# An antibody Fv against early nodulin-like protein 19

The target is the phytocyanin domain of Arabidopsis thaliana early nodulin-like protein 19.

Target sequence: KKYLVGDKKFWNPNINYTLWAQGKHFYVGDWLYFVFYRDQHNILEVNKADYEKCISNRPIRNYTRGAGRDIVPLYETRRYYLLDGRGGCVQGMKLDVLVET

Starting Fv, numbered sequentially along each chain: VH: EVQLVQSGAEVKKPGASVKVSCKASGYTFTGSTMHWVRQAPGQGLEWIGGIRPKNGETKYRQKFQGRVTMTADTSTSTVYMELSSLRSEDTAVYYCAREADIDDPDYDLEDDNVWGQGTLVTVSS VL: DVQVTQSPSSLSASVGDRVTITCRSSQSIENDIGLNKLSWYLHKPGKAPQLLIYEAKMRASGVPDRFSGSGSGTDFTLTISSLQPEDFATYYCMQSVSTPYTFGQGTKVEIK

A model of the two together, with the target as the first chain:
């Protein structure tokens, strides 16, 4: 299944992505789809500690391709910690999802 | 840099065929659909059809079905549009335009703002 | 097939004017992930169409912020907040939710 992160609010500051994720179940093979203006934001995977502190200078993976329409494919059964590394994380641009089998 | 470069202008007589090329560079050719759009003098934009180079799948607007053939050559990253049984009403500028395929998460998405420079096809008796 | 209809077909305006163009589709053009697949193009004679707005409200790269798009489902609007000399052109909306892709008939914006 494909999920548009933030629905019609897309990937932007001051949106509660924990609330967006409530009631959703993520499985291996699902995709998270991010829409934003290029050069304003990015989409990074970080470890839990960095996620909690909004540290973005050592990401596990950078999913940003440059067009502001990016996919995070959920290939593994684990928790993913995703954030904006261009200042948006402290404004709520962070999302953690648990991926089930 | 994503670029689409089209073949040059053509002058044809009614009943002939024309084949317009569109050479792509700067992106993964098989990760996109290539569309063809034309504009006749004094008219609006008209979608003709599209081809997915990955598998050769085509879709054509009904009015062109039977007269248009689109092909892709992955070795040269070039798409061709052939329009047969030309009539004066087919006089137009023909454009190719790229649409990125968002179903491939490993493909580098590019801006959808890439069109060829246009090819004038003139059909005159 | 999904039809899209623009209004008005032409308008005259002065530099600095606010311009609004509407596009209405015959059915919803929201795709399976929730994106409204409506684009706005600017077209001048002798040039390729220039994408202004994609997915109803997103400005394409390099497009000034005086251009904005809004709407959802079947009703969409392009707004130019302060018309500039380079904005006199013909504007088209296009749906890309399903083939055949269809353009509006165009709106010609002319200098008053």
């Amino acid at each position: 299944k494909k999920y548009l992160v933030g629905d019609k609010k897309f990937w932007n500051p001051n949106i509660n992505y924990t609330l967006w994720a409530q009631g959703k179940h993520f499985y291996v093979g699902d995709w998270l789809y991010f829409v934003f203006y290029r050069d304003q934001h990015n989409i990074l995977e970080v470890n839990k500690a960095d996620y909690e502190k909004c540290i973005s200078n050592r990401p596990i993976r950078n999913y940003t391709r440059g067009a502001g329409r990016d996919i995070v494919p959920l290939y593994e059964t684990r928790r993913y910690y995703l954030l904006d590394g261009r200042g948006g994380c402290v404004q709520g641009m962070k999302l953690d999802v648990l991926v089930e089998t | 840099e994503v670029q689409l470069v089209q073949s040059g202008a053509e002058v044809k007589k009614p009943g002939a065929s024309v084949k317009v090329s569109c050479k792509a560079s700067g992106y993964t050719f098989t990760g996109s659909t290539m569309h063809w759009v034309r504009q006749a003098p004094g008219q609006g934009l008209e979608w003709i059809g599209g081809i997915r180079p990955k598998n050769g799948e085509t879709k054509y607007r009904q009015k062109f079905q039977g007269r248009v053939t689109m092909t892709a050559d992955t070795s040269t990253s070039t798409v061709y549009m052939e329009l047969s049984s030309l009539r004066s009403e087919d006089t137009a500028v023909y454009y190719c335009a790229r649409e990125a395929d968002i179903d491939d998460p490993d493909y580098d998405l590019e801006d959808d703002n890439v069109w060829g420079q246009g090819t004038l096809v003139t059909v005159s008796s | 097939d999904v039809q899209v209809t623009q209004s008005p077909s032409s308008l005259s305006a002065s530099v600095g004017d606010r311009v609004t163009i509407t596009c209405r589709s015959s059915q919803s053009i929201e795709n399976d992930i929730g994106l409204n697949k409506l684009s706005w193009y600017l077209h001048k004679p002798g040039k390729a169409p220039q994408l202004l707005i994609y997915e109803a409200k997103m400005r394409a790269s390099g497009v000034p912020d005086r251009f904005s798009g809004s709407g959802s489902g079947t009703d969409f609007t392009l707004t130019i907040s302060s018309l500039q000399p380079e904005d006199f052109a013909t504007y088209y909306c296009m749906q890309s939710v399903s083939t055949p892709y269809t353009f509006g008939q165009g709106t010609k914006v002319e200098i008053k």

All structures and effects on binding described here are computed predictions, not measurements.

## CDR-H3 and the target's arginines

The first design combines H:L109E and H:D112Q (H: and L: mark the heavy and light chains; target residues have no prefix). H:L109 grazes R65, A67 and R69, and H:D112 just reaches R69. The result is a predicted loss. Neither new side chain engages firmly, H:D111 switches its salt bridge from R38 to R69, and H:D103 loses K2, suggesting an unfavorable shift of the loop.

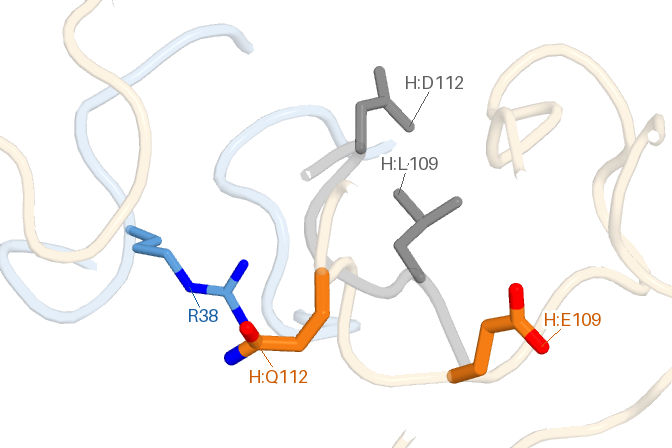
H:L109E and H:D112Q near R38, with the old binder laid onto the new pose, old side chains gray, new ones orange and target residues blue. Only one of the repeated predictions is pictured each time, with dashes for its possible hydrogen bonds; the text counts only contacts that most of the models share.

Again from the starting Fv, H:Y107S is paired with L:T99S. H:Y107 hydrogen-bonds to R65 through its backbone, while L:T99 in CDR-L3 has no stable contact. This is probably a predicted loss. H:S107 only brushes R65, and the contacts of H:I102 with Y33 and H:D103 with K2 disappear, which may be the cost.

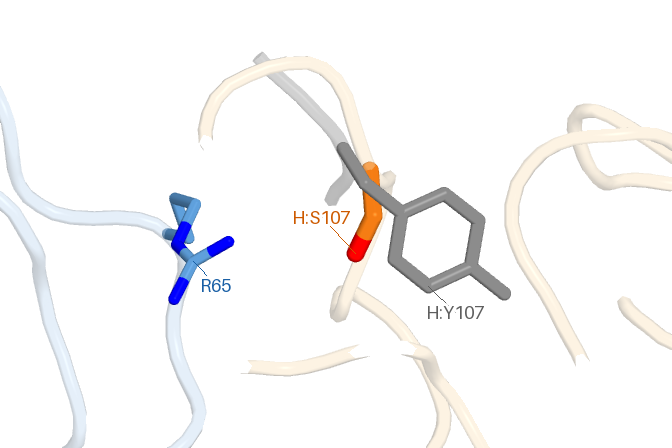
H:Y107S beside R65.

Next comes H:Y107S alone, replacing the same tyrosine whose backbone holds R65. It gives a slight predicted gain and becomes the current lead. The backbone bond survives, H:L109 settles against R65, and L:D32 forms a salt bridge with K2. The smaller side chain may help its neighbors seat themselves.

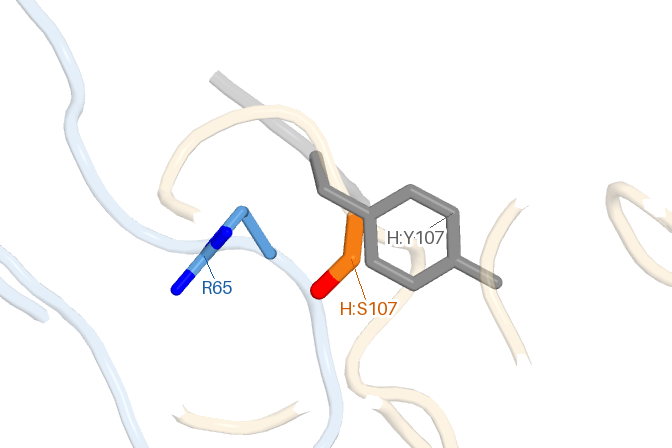
The single edit H:Y107S, with R65.

On this lead, H:S107A removes the hydroxyl from the residue bonded to R65, and L:T99S again alters a position with no lasting contact. Predicted binding is essentially unchanged. Alanine keeps the backbone bond, so the hydroxyl appears dispensable. The contacts do not explain why L:T99S seemed to hurt earlier.

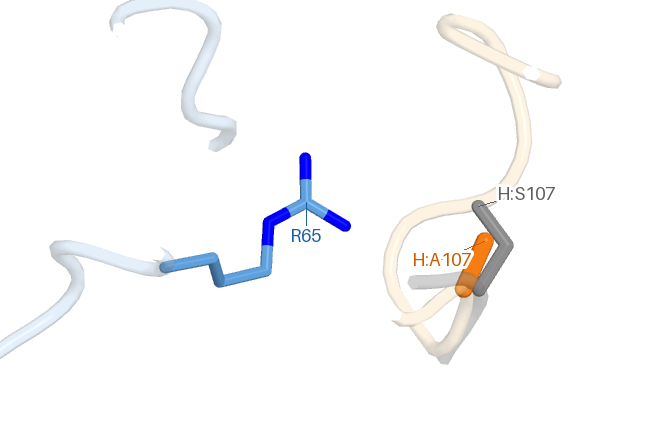
H:S107A next to R65.

## The light-chain contacts and adjoining CDR-H3

In CDR-L1, L:L35E and L:K37W replace a leucine lying against L4 and F10 and a lysine close to the like-charged R69. A large predicted loss follows, and the complex can no longer be modelled with confidence. Burying a carboxylate against hydrophobic residues is a plausible cause, though the bulky tryptophan could also be responsible.

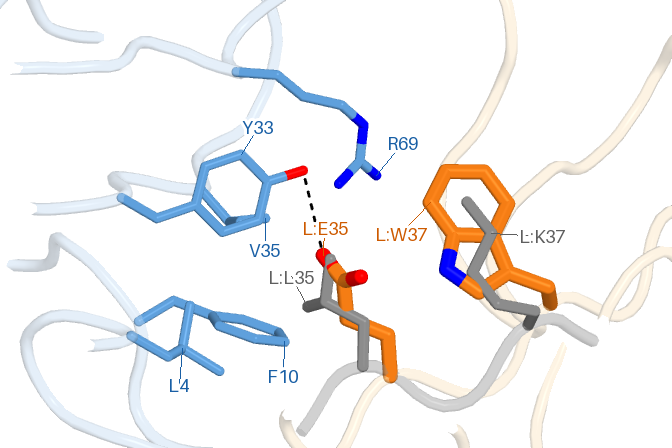
L:L35E and L:K37W, with L4, F10, Y33, V35 and R69.

H:L109D puts an acid where leucine rests on R65 and R69. The prediction is about level, and the lead stays. The aspartate hydrogen-bonds to the backbone of R65 and G66 but forms no salt bridge. Lost links from L:D32 to K2 and L:K57 to K8 may offset those bonds.

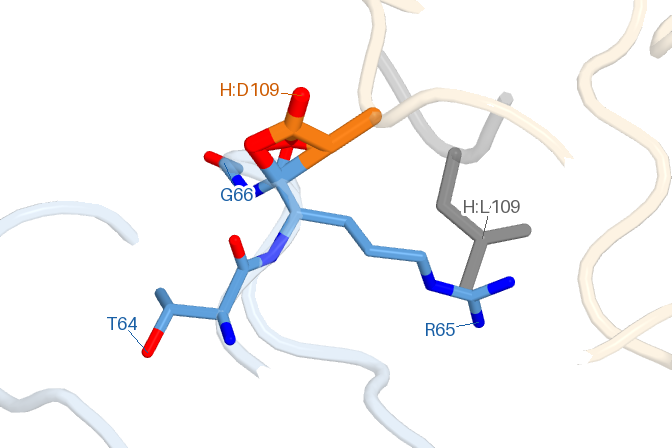
H:L109D with T64, R65 and G66, the old binder laid onto the new pose.

H:D111Q neutralizes the salt-bridge partner of R38, while L:G34M adds a side chain where glycine skims L4 and K8. Together they bring a predicted loss. The methionine lies against D7 and K8, but the glutamine finds no steady partner and H:P105 leaves W31. Either edit could be at fault.

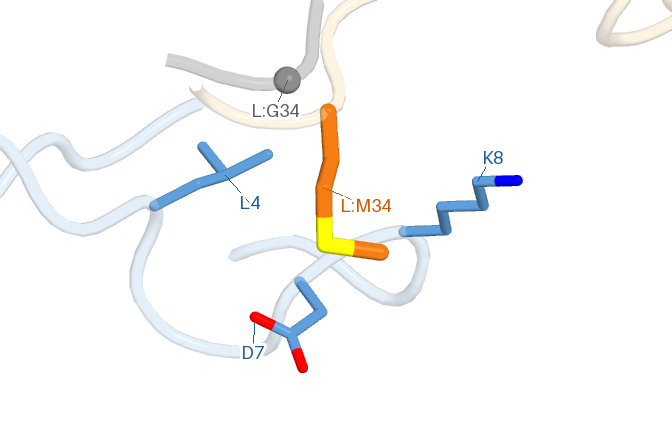
L:G34M among L4, D7 and K8.

In CDR-L2, L:M58W enlarges a residue nestled against F10, V35, F36 and Y37. There is no clear predicted gain or loss. Tryptophan covers the same residues, while the salt bridges from H:D111 to R38 and H:D112 to R69 lapse. The extra bulk seems tolerated without adding much.

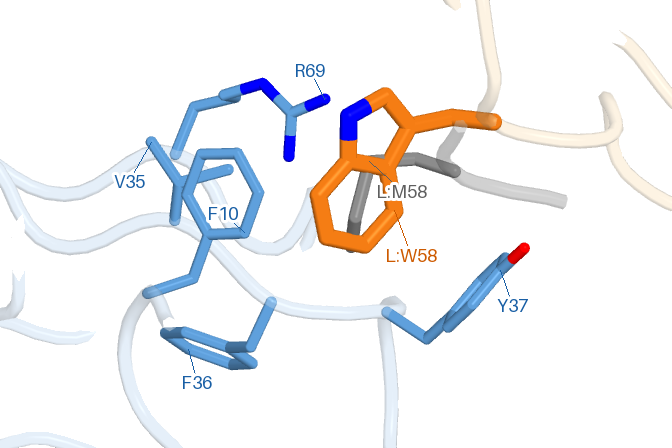
L:M58W with F10, V35, F36, Y37 and R69.

H:L109D returns with the framework edit L:Y54L. Both old residues lean on R69, and H:L109 also on R65. Predicted binding holds steady. The aspartate now forms a salt bridge with R69 as H:D112 loses its own, perhaps an even trade. L:L54 still touches R69, so that contact apparently needs no aromatic ring.

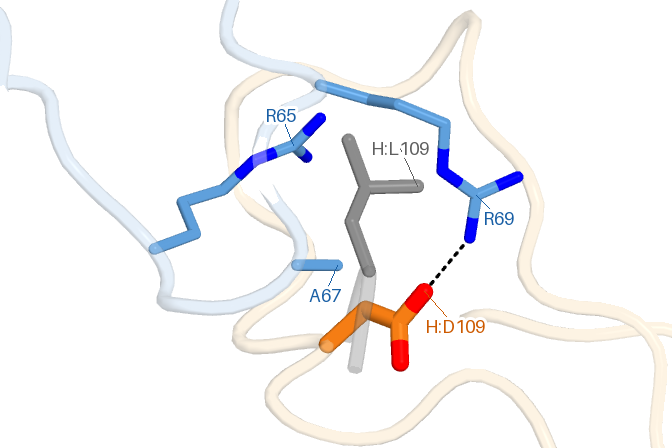
H:L109D with R65, A67 and R69.

## The acidic stretch of CDR-H3

H:E110R reverses a charge lightly touching R65, A67 and R69, and H:D112E lengthens the acid paired with R69. The design comes out even with the current lead in the prediction. H:R110 meets A67 but sits near the positive R38, whose salt bridge passes from H:D111 to H:E112. The loop seems able to reshuffle its charges.

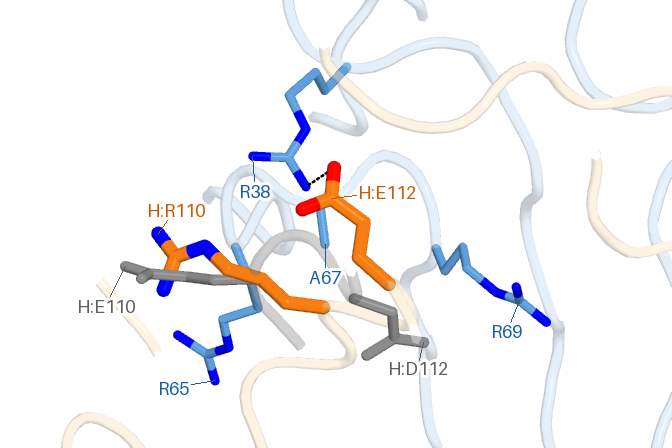
H:E110R and H:D112E amid R38, R65, A67 and R69.

H:D111V removes the acid paired with R38, and L:E30D shortens one that scarcely reaches K8. This time the outcome is a predicted loss. L:D30 gains a salt bridge with K8 and valine rests on R69, but H:D112 swings from R69 to R38, and L:Y54 also loses R69. That disturbance may outweigh the new contacts, although neither edit is tested alone.

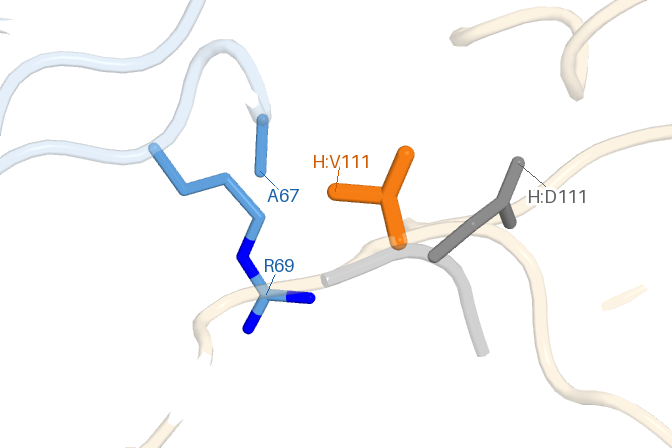
H:D111V by A67 and R69, the old binder laid onto the new pose.

## CDR-H3 across the strands and arginine loops

H:I102M changes a residue in marginal contact with Y33, R69 and I71, while H:S107Y restores tyrosine where the backbone binds R65. The predicted effect is neutral. Methionine fits against Y33 and R69, and the backbone bond persists. A small benefit from methionine could be masked by the returning tyrosine, but the pair cannot establish that.

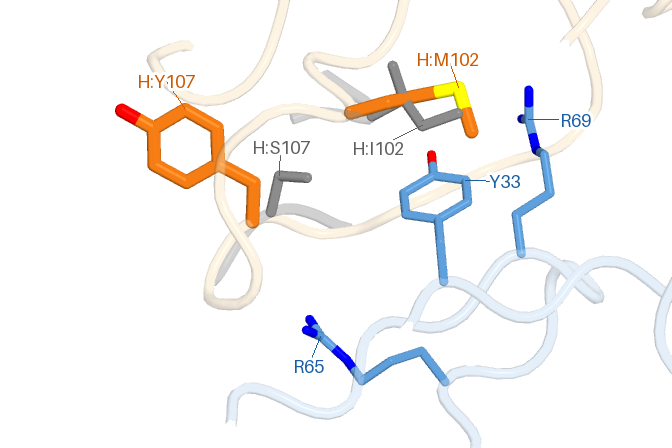
H:I102M and H:S107Y with Y33, R65 and R69.

H:P105L replaces a proline that sits on W31 and I71 and hydrogen-bonds to R65 through its backbone. A slight predicted gain makes this the current lead, with H:Y107S retained. Leucine keeps W31 and I71 and extends to P73. Fuller coverage of this hydrophobic patch probably outweighs the backbone bonds to R65 lost here and at H:S107.

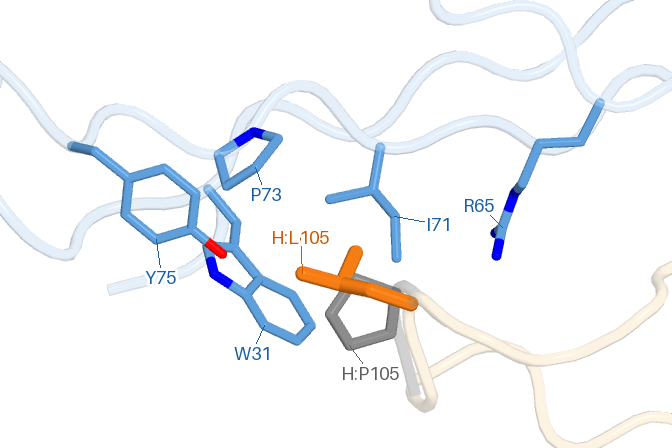
H:P105L with W31, R65, I71, P73 and Y75.

On that background, H:L109D is combined with L:K57F. H:L109 lies on R65 and R69; L:K57 touches F10, hydrogen-bonds to the K8 backbone and binds Y37 through its own backbone. The pair delivers a predicted gain, and both edits join the current lead. H:D109 forms salt bridges with R65 and R69 and a backbone-to-backbone bond with A67, whereas L:F57 merely grazes Y37. An acid seated between the arginines looks the likelier contributor, though this design alone cannot apportion credit.

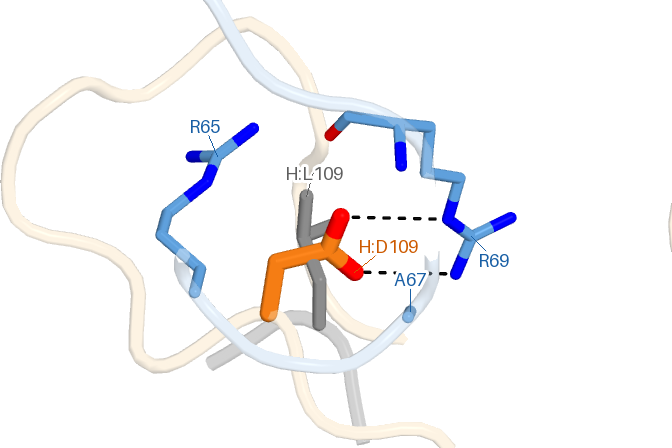
H:L109D alongside R65, A67 and R69.

H:D109Y and L:F57K then exchange that bridging acid for an aromatic ring and restore lysine where phenylalanine grazes Y37. The design shows a predicted loss. Lysine recovers F10 and the bond to Y37, but tyrosine hardly reaches R38 and R65, and L:Y54 loses A67 and R69. The regained contacts apparently cannot replace the charge pairing.

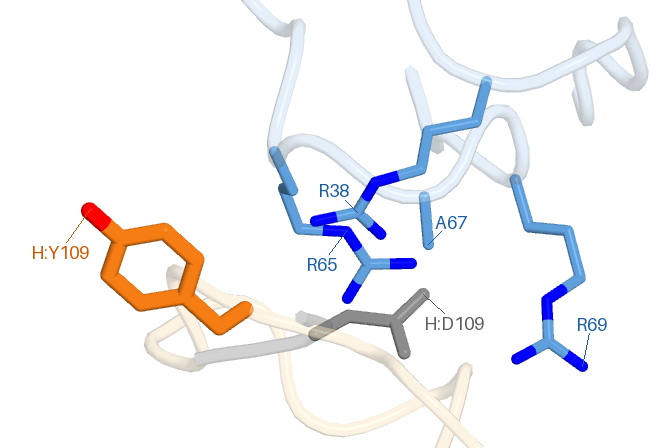
H:D109Y with R38, R65, A67 and R69.

H:I102E charges a residue that rests on R69 and binds R65 through its backbone, and L:K37R swaps the lysine near R69 for arginine. A predicted loss results. Glutamate only skirts W31, Y33 and I71, the arginine has no stable partner, and H:D103 loses K2 and its hydrogen bond to Y33. An added acid may suit this largely nonpolar surface poorly, though the edits are not separated.

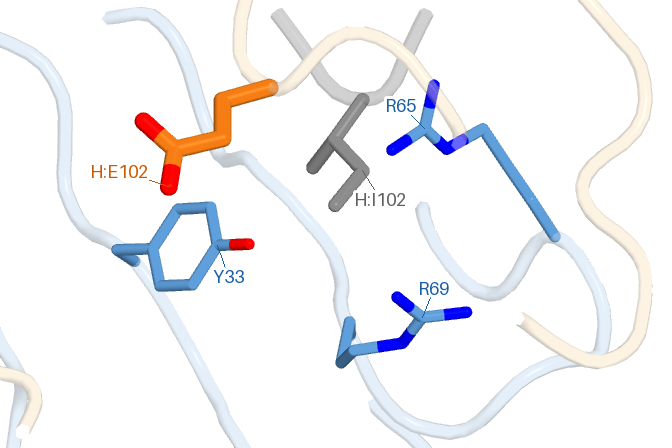
H:I102E near Y33, R65 and R69.

H:L105M substitutes a more flexible, unbranched chain for the leucine covering W31, I71 and P73. It probably amounts to a predicted loss. Methionine holds I71 and P73 but lets go of W31. Since proline and leucine each reach that tryptophan, the contact may matter.

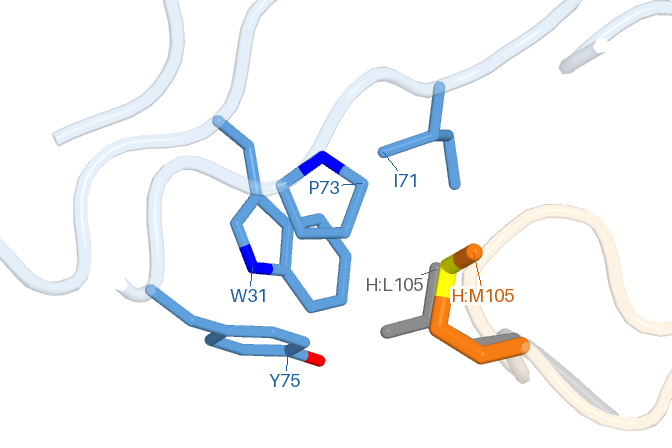
H:L105M with W31, I71, P73 and Y75.

H:D111T takes away the aspartate that lies against R38 and forms a salt bridge with it. Predicted binding barely moves, and the lead is kept. Threonine makes only glancing contacts, but H:D112 picks up the R38 salt bridge, which may compensate.

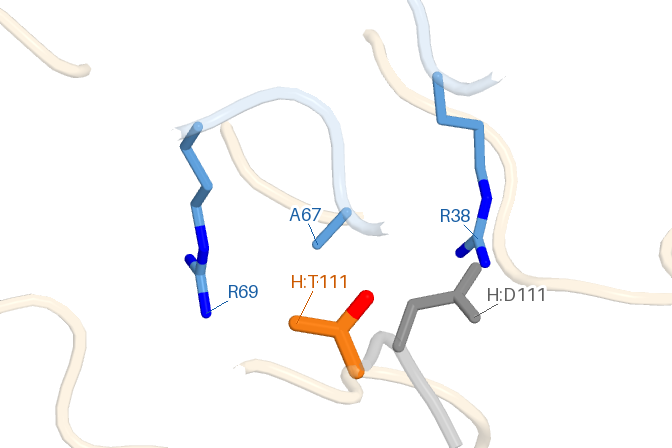
H:D111T near R38, A67 and R69.

H:D109L reverts the acid bridging R65 and R69 while leaving L:F57 in place. The reversal is a predicted loss. Leucine still touches both arginines but cannot pair with their charges, and H:I102 loses its hold on them. This isolates a contribution from the aspartate in this background, even though it was neutral before H:P105L and L:K57F were present.

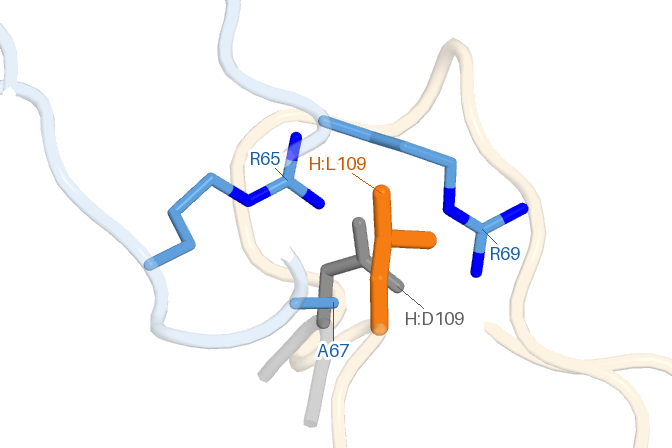
H:D109L with R65, A67 and R69.

## The whole interface

The best design carries H:P105L, H:Y107S, H:L109D and L:K57F. It represents a large predicted gain over the starting Fv, with an interface modelled at moderate confidence.

Final Fv: VH: EVQLVQSGAEVKKPGASVKVSCKASGYTFTGSTMHWVRQAPGQGLEWIGGIRPKNGETKYRQKFQGRVTMTADTSTSTVYMELSSLRSEDTAVYYCAREADIDDLDSDDEDDNVWGQGTLVTVSS VL: DVQVTQSPSSLSASVGDRVTITCRSSQSIENDIGLNKLSWYLHKPGKAPQLLIYEAFMRASGVPDRFSGSGSGTDFTLTISSLQPEDFATYYCMQSVSTPYTFGQGTKVEIK

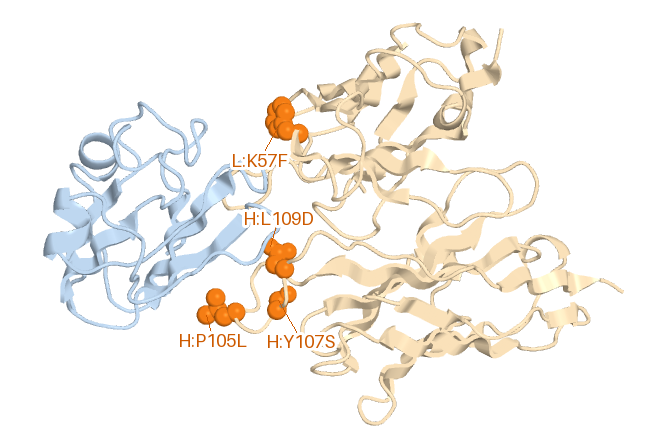
The final complex, with the target pale blue, the binder pale orange and side chains that differ from the start as orange spheres.

The predictions favor a binder that offers acids to this target's basic residues and nonpolar side chains to its exposed strands. In CDR-H3, that means leucine at H:105 over W31, I71 and P73, and aspartate at H:109, provided the surrounding design lets it reach both R65 and R69. H:107 works mainly through its backbone, with a slight preference for a small residue, while H:102 accepts isoleucine or methionine. R38 usually has an acidic partner, but it need not be H:D111.

On the light chain, the favored model pairs L:E30 with K8 and L:E55 with R69, and L:D32 joins H:D103 at K2. Hydrophobic residues at L:33, L:35 and L:58 cover Y33, F10, V35, F36 and Y37. L:F57 is carried along without a demonstrated benefit of its own.

The predictions argue against returning H:109 to leucine in this setting, and probably against methionine at H:105. On the evidence of paired edits only, they also discourage tyrosine at H:109, glutamate at H:102 or H:109 and, most strongly, an acid at L:35 together with tryptophan at L:37.